# Recognition of a phage tail protein by a helical minibinder

The target is a phage tail protein, or possibly one domain of it.

Target sequence: MKAKVRSILQTHLSKLGEFNTAWEGIKNPFTLPYQTVWLTVSTTKTGAISSKPHAEESGFMQVTLYYPAGNGTQEIEERASQLQKHFYGQSFIKENVQVVIHSPPVIGGIFLNDDKLALPITINYSAYEL

Starting binder, 84 residues: SPLSPAELQSYFFIMMGEQIERFMKLAEENGVEVSEDQLDEFKNILYKAYKEGAASANTPEEQQELLDELKKIAQEYMDKVINQ

Backbone model:
């Protein structure tokens, strides 16, 4: 299930347009701006705990934006807003897996990390094996 | 001054991303393959420890102690995988 969820969510992220991306497991040095992407499973279905008839997995995709320090926050905030709008309310069905974004992606605080601004966005999902 | 809950969570996610990169680099340098299950365990151990500690980390000193503990947990897991 996780590989299909990863494919669905990363494909959808790429549809927002070209952007320098460090994908999990593939390390590339990038010039600013860039984003890092990783996926984690927080909860998997257990038959003893869940009353749902189908397999369920939940987790999040973490996207962290990195922009040059010293140019203000408008560009990084605009991209974070674009990401939030791009994922919120989406439902995807591919290859017997449904992925749903029930809540707005969470836009975190901006941090100065060395000479760059860093802004994490958390995209919570639920996934169902059909 | 202490970070707000939202700021602390943001810093935690930035730190976790850095620890993932460090883990993958260290494994590559030692010729060790990290499985997807190991990487998921690494992430979940850190996230769980963060959630358990964040509610009681209310001063700058307590927040720094939490962040130092998380880095220690990360290093211990990396060492386990690399030195198995």

The target's site centers on β-strands bearing W38, F60, Q62, F111 and P120. Around them lie a helix with K2 and R6, a loop containing E24, and another loop spanning I107 to G109. The binder meets this surface with its first and second helices.

All structures and outcomes here are computed predictions, untested by experiment. Each candidate makes one edit to the reference, the best design so far, and is compared with it.

## 1. Y47→L

Binder Y47, on helix 2, rests against target F60. Given Y47→L, the binder is predicted to bind better, and this candidate becomes the reference. Leucine keeps the F60 contact, while binder E21 gains a hydrogen bond to target N28. A compact hydrocarbon apparently suits this aromatic patch without needing a ring or hydroxyl.

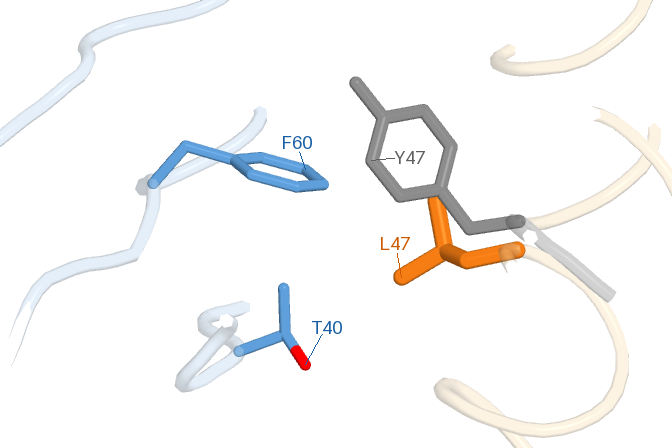
Y47→L beside target T40 and F60, with the old side chain gray, the new one orange and target residues blue. Here and below, any dashes link polar atoms that lie close in one sampled model; the text follows the consensus of the predictions, so the two can differ.

## 2. E18→S

Binder E18, on helix 1, hydrogen-bonds to target N113. The predicted effect of E18→S is weaker engagement, so glutamate stays. Serine makes no lasting contact, and binder M24 parts from target G25. The short side chain probably cannot span the gap to the target.

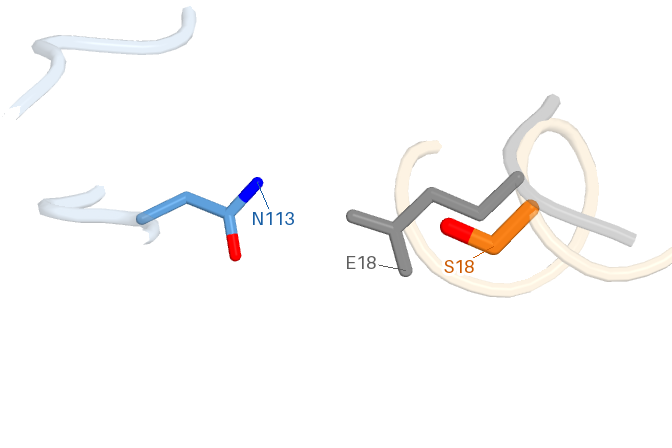
E18→S near target N113.

## 3. K43→A

Binder K43, on helix 2, forms a salt bridge with target E24, lies against target W38 and hydrogen-bonds to the backbone of target L39, despite the nearby positive charges of target K2 and R6. K43→A is predicted to make a far poorer binder and is dropped. Alanine retains only the W38 contact, and the binder shifts on the target, suggesting that lysine helps set its position.

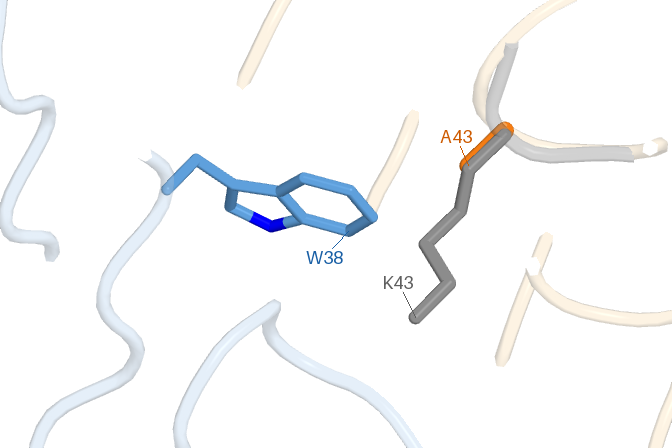
K43→A near target W38, with the old binder superimposed on the new pose.

## 4. D40→E

Binder D40, on helix 2, pairs its charge with target K2. When D40→E is introduced, predicted binding holds steady, and the reference stands. Glutamate keeps the salt bridge and adds a hydrogen bond to target T40, but approaches the like charge of target E24. Binder E36 also loses its bridge to target R6, so gains and losses may cancel.

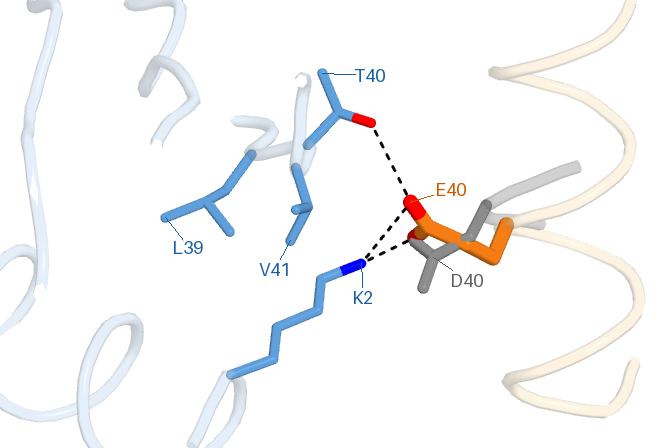
D40→E among target K2, L39, T40 and V41.

## 5. S10→A

Binder S10, on helix 1, hydrogen-bonds to the backbone of target G109 and touches target F111 and P120. With S10→A, the binder is expected to bind far worse, so serine stays. Of these contacts, alanine keeps only P120. Since the edit removes just a hydroxyl, the loss of that group's bond to the loop is the probable cause.

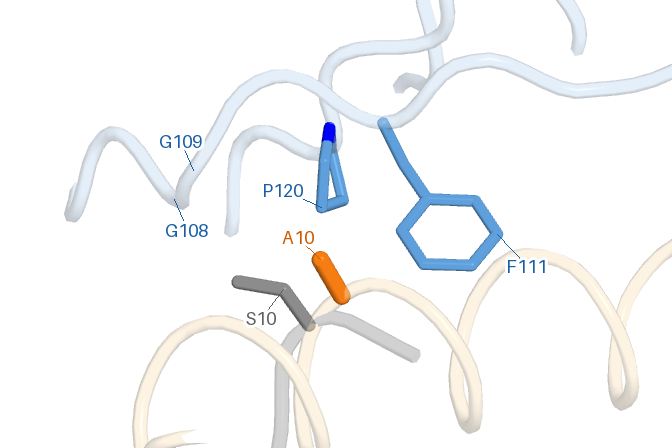
S10→A beside target G108, G109, F111 and P120.

## 6. K43→G

Binder K43 links helix 2 to target E24, W38 and L39. The computed effect of K43→G is greatly reduced engagement, and the edit is set aside. Glycine has no persistent contact, and packing is lost between binder M24 and target G25, and between binder L39 and target E24. Glycine's flexibility may also loosen the helix.

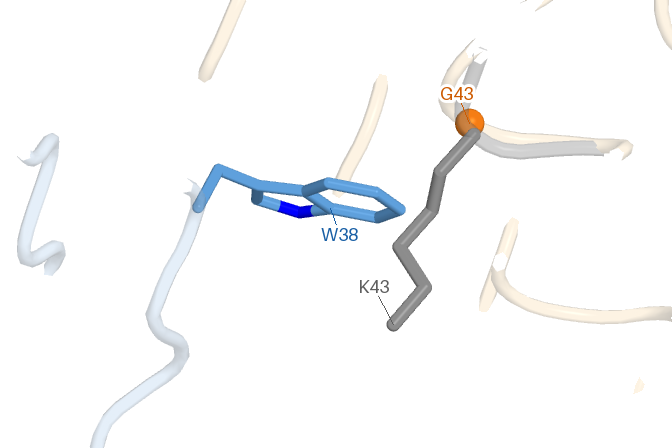
K43→G near target W38, with the old binder overlaid on the new pose.

## 7. F13→L

Binder F13, on helix 1, nestles against target W38, F60 and Q62. Against the reference, F13→L is predicted to give a better binder, and it is carried forward with Y47→L. Leucine touches the same residues, so the contacts alone do not explain the gain. A smaller, more pliable side chain may fit more easily among the target's rings.

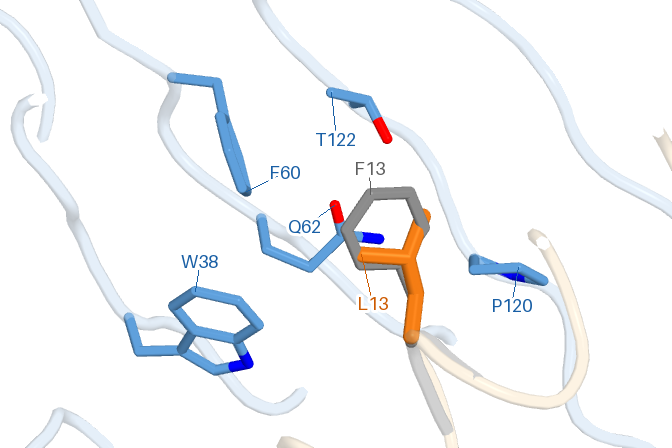
F13→L among target W38, F60, Q62, P120 and T122.

## 8. E28→I

Binder E28, on helix 1, has no stable partner on the target. When E28→I is introduced, modelled binding stays about level, and the edit is not kept. Isoleucine finds no partner either, which probably explains the indifference, although binder E21 now leans on target N28.

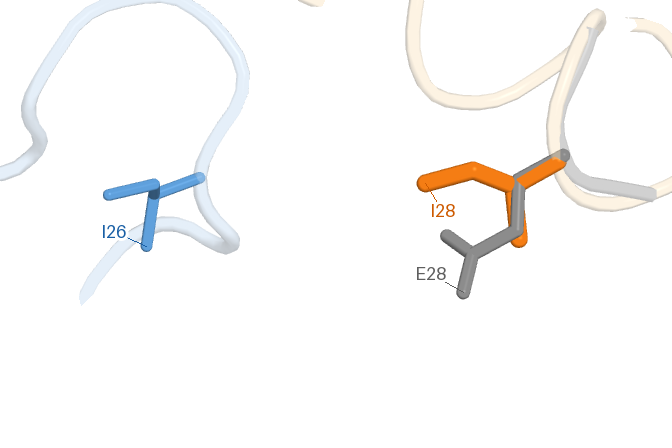
E28→I near target I26.

## 9. K25→Q

Binder K25, also on helix 1, makes no sustained target contact. Given K25→Q, the binder is predicted to bind much as before, and the reference is unchanged. Glutamine is equally unengaged, so the positive charge here seems to matter little.

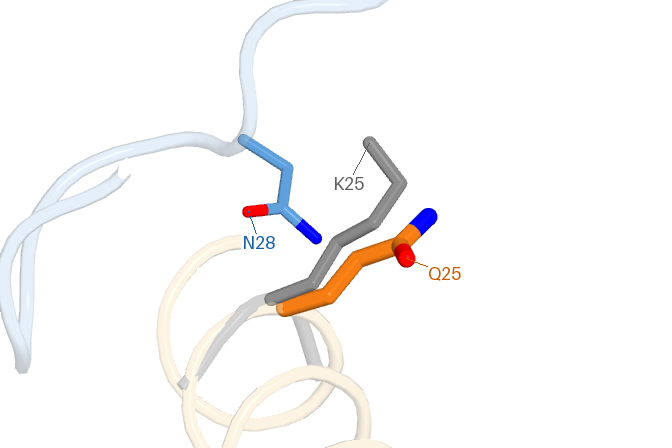
K25→Q near target N28.

## 10. K43→Y

Binder K43 reaches along target W38 to target E24 and the backbone of target L39. The expected effect of K43→Y is a steep fall in engagement, so lysine stays. Tyrosine settles against target T40 and F60 instead, and binder M16 loses touch with target W38. New packing, including binder L13 on target P120, apparently cannot replace the arrangement around lysine.

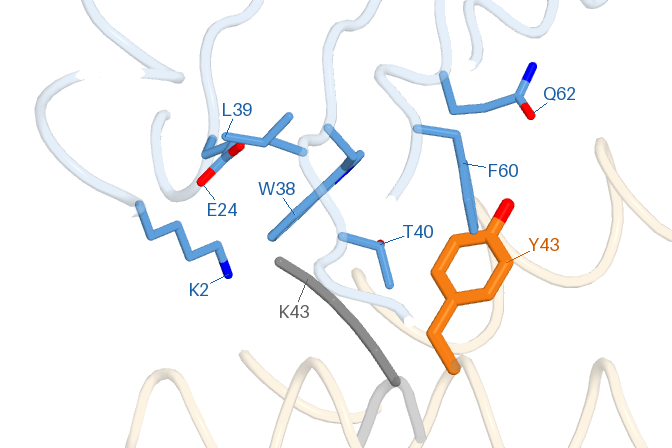
K43→Y among target E24, W38, T40 and F60.

## 11. K43→R

Binder K43 offers a compact ammonium group to target E24 and the target L39 backbone, and K43→R substitutes a broad, flat guanidinium. The edit is predicted to leave a far poorer binder and is discarded. Arginine preserves both interactions and the target W38 contact, and adds a hydrogen bond to target T40, though binder L39 separates from target E24. These contacts do not account for so large a loss; the bulkier group may fit poorly.

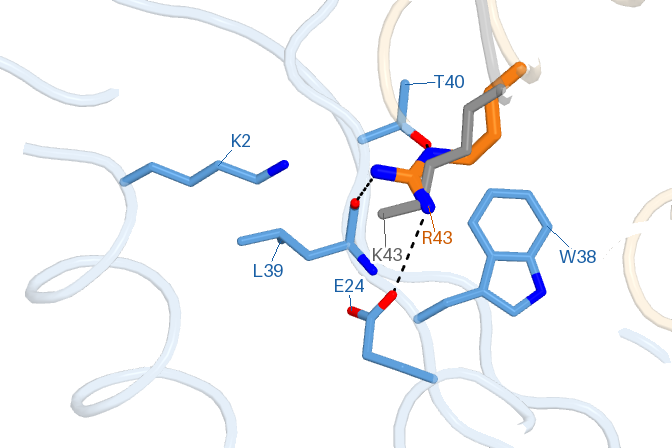
K43→R among target K2, E24, W38, L39 and T40.

## 12. E21→V

Binder E21, on helix 1, only grazes target A22 and T36. When E21→V is introduced, predicted binding declines, and glutamate is retained. Valine brushes target N28, while binder S10 loses its hydrogen bond to target G109. The cost may be indirect, since β-branched valine is poorly suited to a helix.

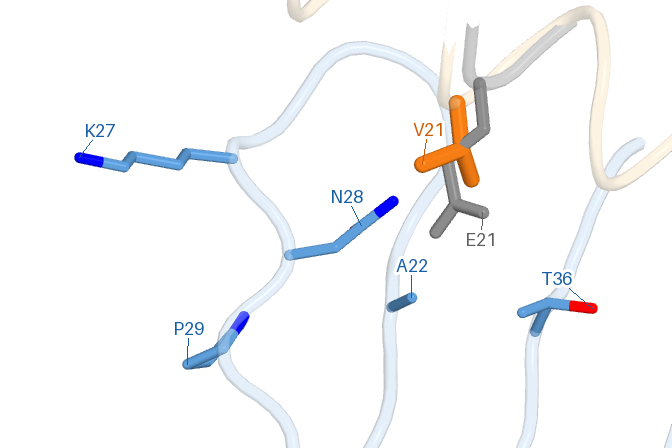
E21→V near target A22, N28 and T36.

## 13. L13→Y

Binder L13 sits against target W38, F60 and Q62. With L13→Y, the binder is expected to bind worse, so leucine remains. Tyrosine has the same neighbors, but the bond from binder S10 to target G109 disappears. As with phenylalanine, the ring may be too bulky for helix 1 to seat ideally.

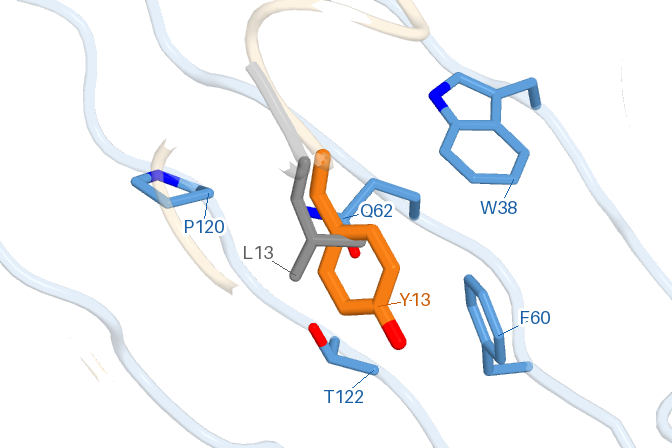
L13→Y among target W38, F60 and Q62.

## 14. K43→V

Binder K43 engages target E24, W38 and L39. The predicted effect of K43→V is reduced engagement, and the reference stands. Valine touches only target T40, while binder D40 gains a hydrogen bond to the target V41 backbone and binder L13 meets target P120. Such adjustments may explain why the loss is milder than with the other replacements for this lysine.

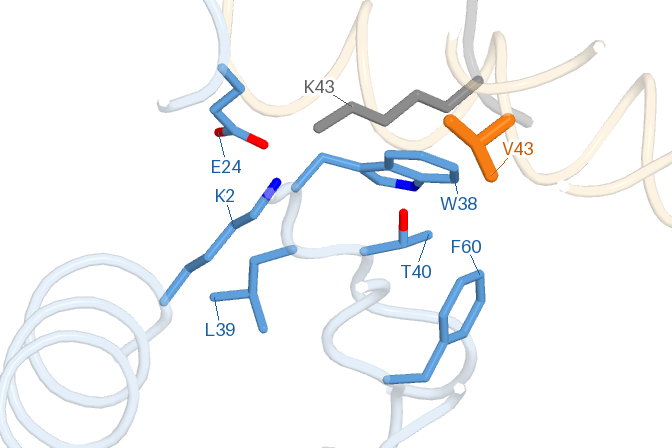
K43→V among target E24, W38, L39 and T40.

## 15. E18→L

Binder E18 holds a hydrogen bond to target N113. E18→L is predicted to leave binding essentially unchanged and is not adopted. Leucine merely skims target Y66 and N113. Both leucine and serine lack the hydrogen bond, yet only serine carries a penalty, so side-chain size or helix preference may matter more than the bond.

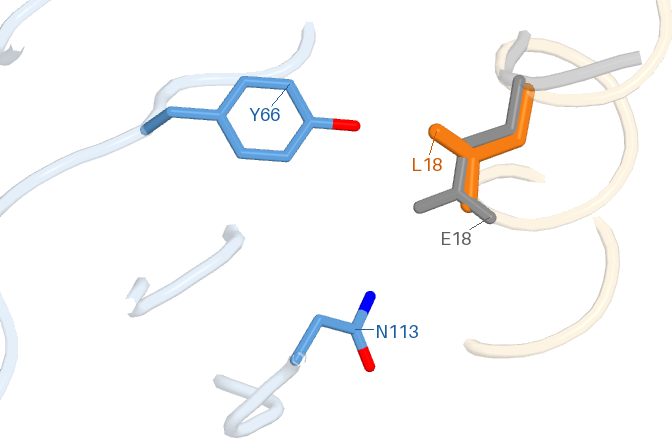
E18→L beside target Y66 and N113.

## 16. E28→M

Binder E28 lacks a consistent target contact in the reference. When E28→M is introduced, computed binding holds steady, and glutamate stays. Methionine, like isoleucine, remains unengaged, suggesting that a hydrophobic group has little to grip here.

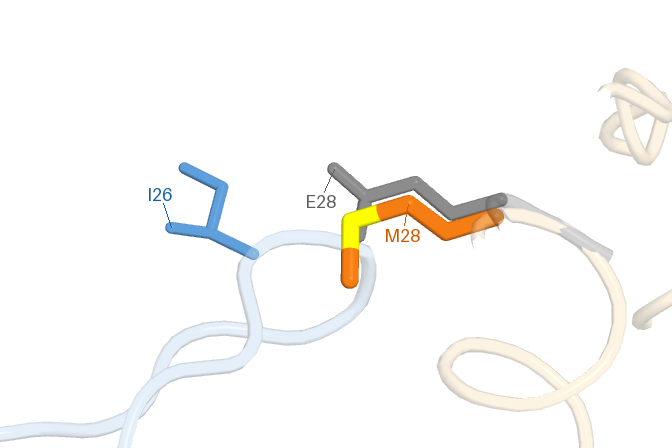
E28→M near target I26.

## 17. L13→A

Binder L13 fills the space beside target W38, F60 and Q62. Given L13→A, the binder is predicted to bind worse, and the edit is dropped. Alanine reaches only Q62, binder I14 leaves target A118, and binder S10 loses its bond to target G109. Taken with the aromatic variants, this points to a preference for intermediate size.

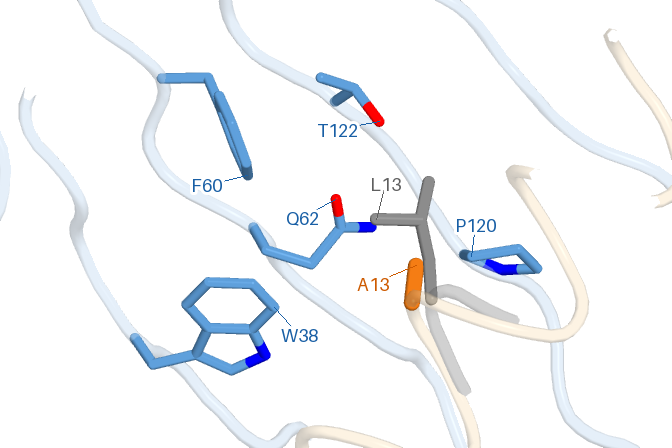
L13→A among target W38, F60 and Q62.

## 18. A6→Y

Binder A6, early in helix 1, has no regular contact with the target. The modelled effect of A6→Y is improved engagement, and this candidate becomes the reference. Tyrosine lies over target G108 and G109 and hydrogen-bonds to the target backbone at I107, G108 and G109. Binder S10 also gains contact with G108. Glycines leave the backbone exposed, which likely suits a flat ring with a polar tip.

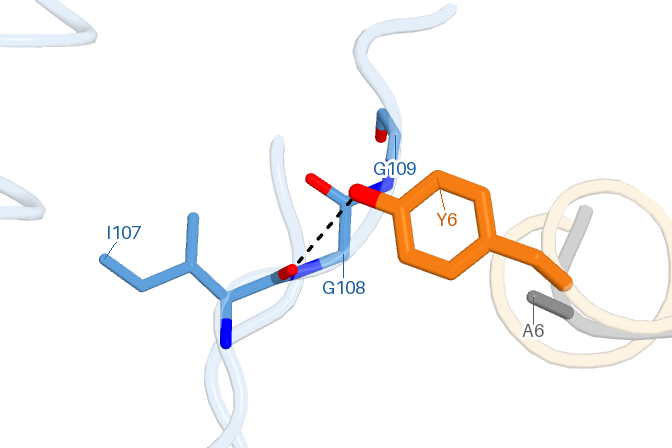
A6→Y beside target I107, G108 and G109.

## 19. E36→Y

Binder E36, on helix 2, forms a salt bridge with target K2. Against the reference, E36→Y is predicted to give a poorer binder and is not kept. Tyrosine makes only glancing contact with target R6 and E24. A neutral ring probably serves this positively charged edge less well than a carboxylate.

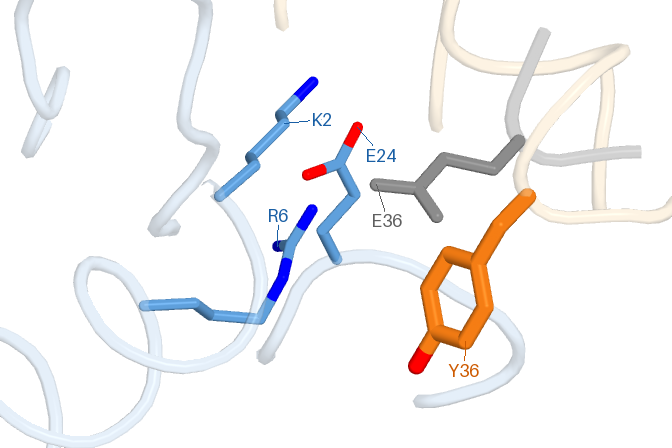
E36→Y near target K2, R6 and E24.

## What the target asks of a binder

The best design is candidate 18, which carries A6→Y/F13→L/Y47→L. It is predicted to bind far better than the start, and its interface is modelled with confidence.

Final sequence: SPLSPYELQSYFLIMMGEQIERFMKLAEENGVEVSEDQLDEFKNILLKAYKEGAASANTPEEQQELLDELKKIAQEYMDKVINQ

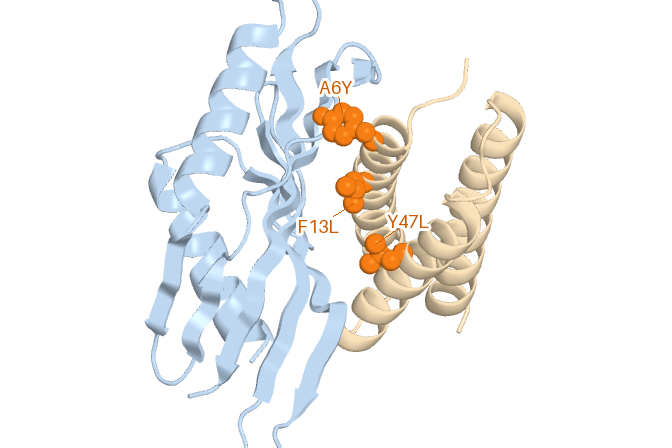
The final complex, with the target pale blue, the binder pale orange and the side chains of A6→Y/F13→L/Y47→L as orange spheres.

At the target's I107 to G109 loop, the predictions favor side chains that hydrogen-bond to backbone, namely binder Y6 and S10. Over the strands they favor leucine at binder positions 13 and 47, both against target F60. Binder Y11, I14, M16 and I20 complete the hydrophobic face around target F111 and W38, though no candidate tests them.

On helix 2, the predictions favor lysine specifically at binder position 43, where it meets target E24, W38 and L39, and acidic residues at 36 and 40, facing target K2. Binder position 18 accepts glutamate or leucine. Positions 25 and 28 tolerate the edits tried, although binder E28 does bridge to target K27 in the final model.

The predictions weigh most heavily against removing the hydroxyl of binder S10 or replacing binder K43, even with arginine. They also disfavor alanine or an aromatic ring at 13, serine at 18, valine at 21 and tyrosine at 36.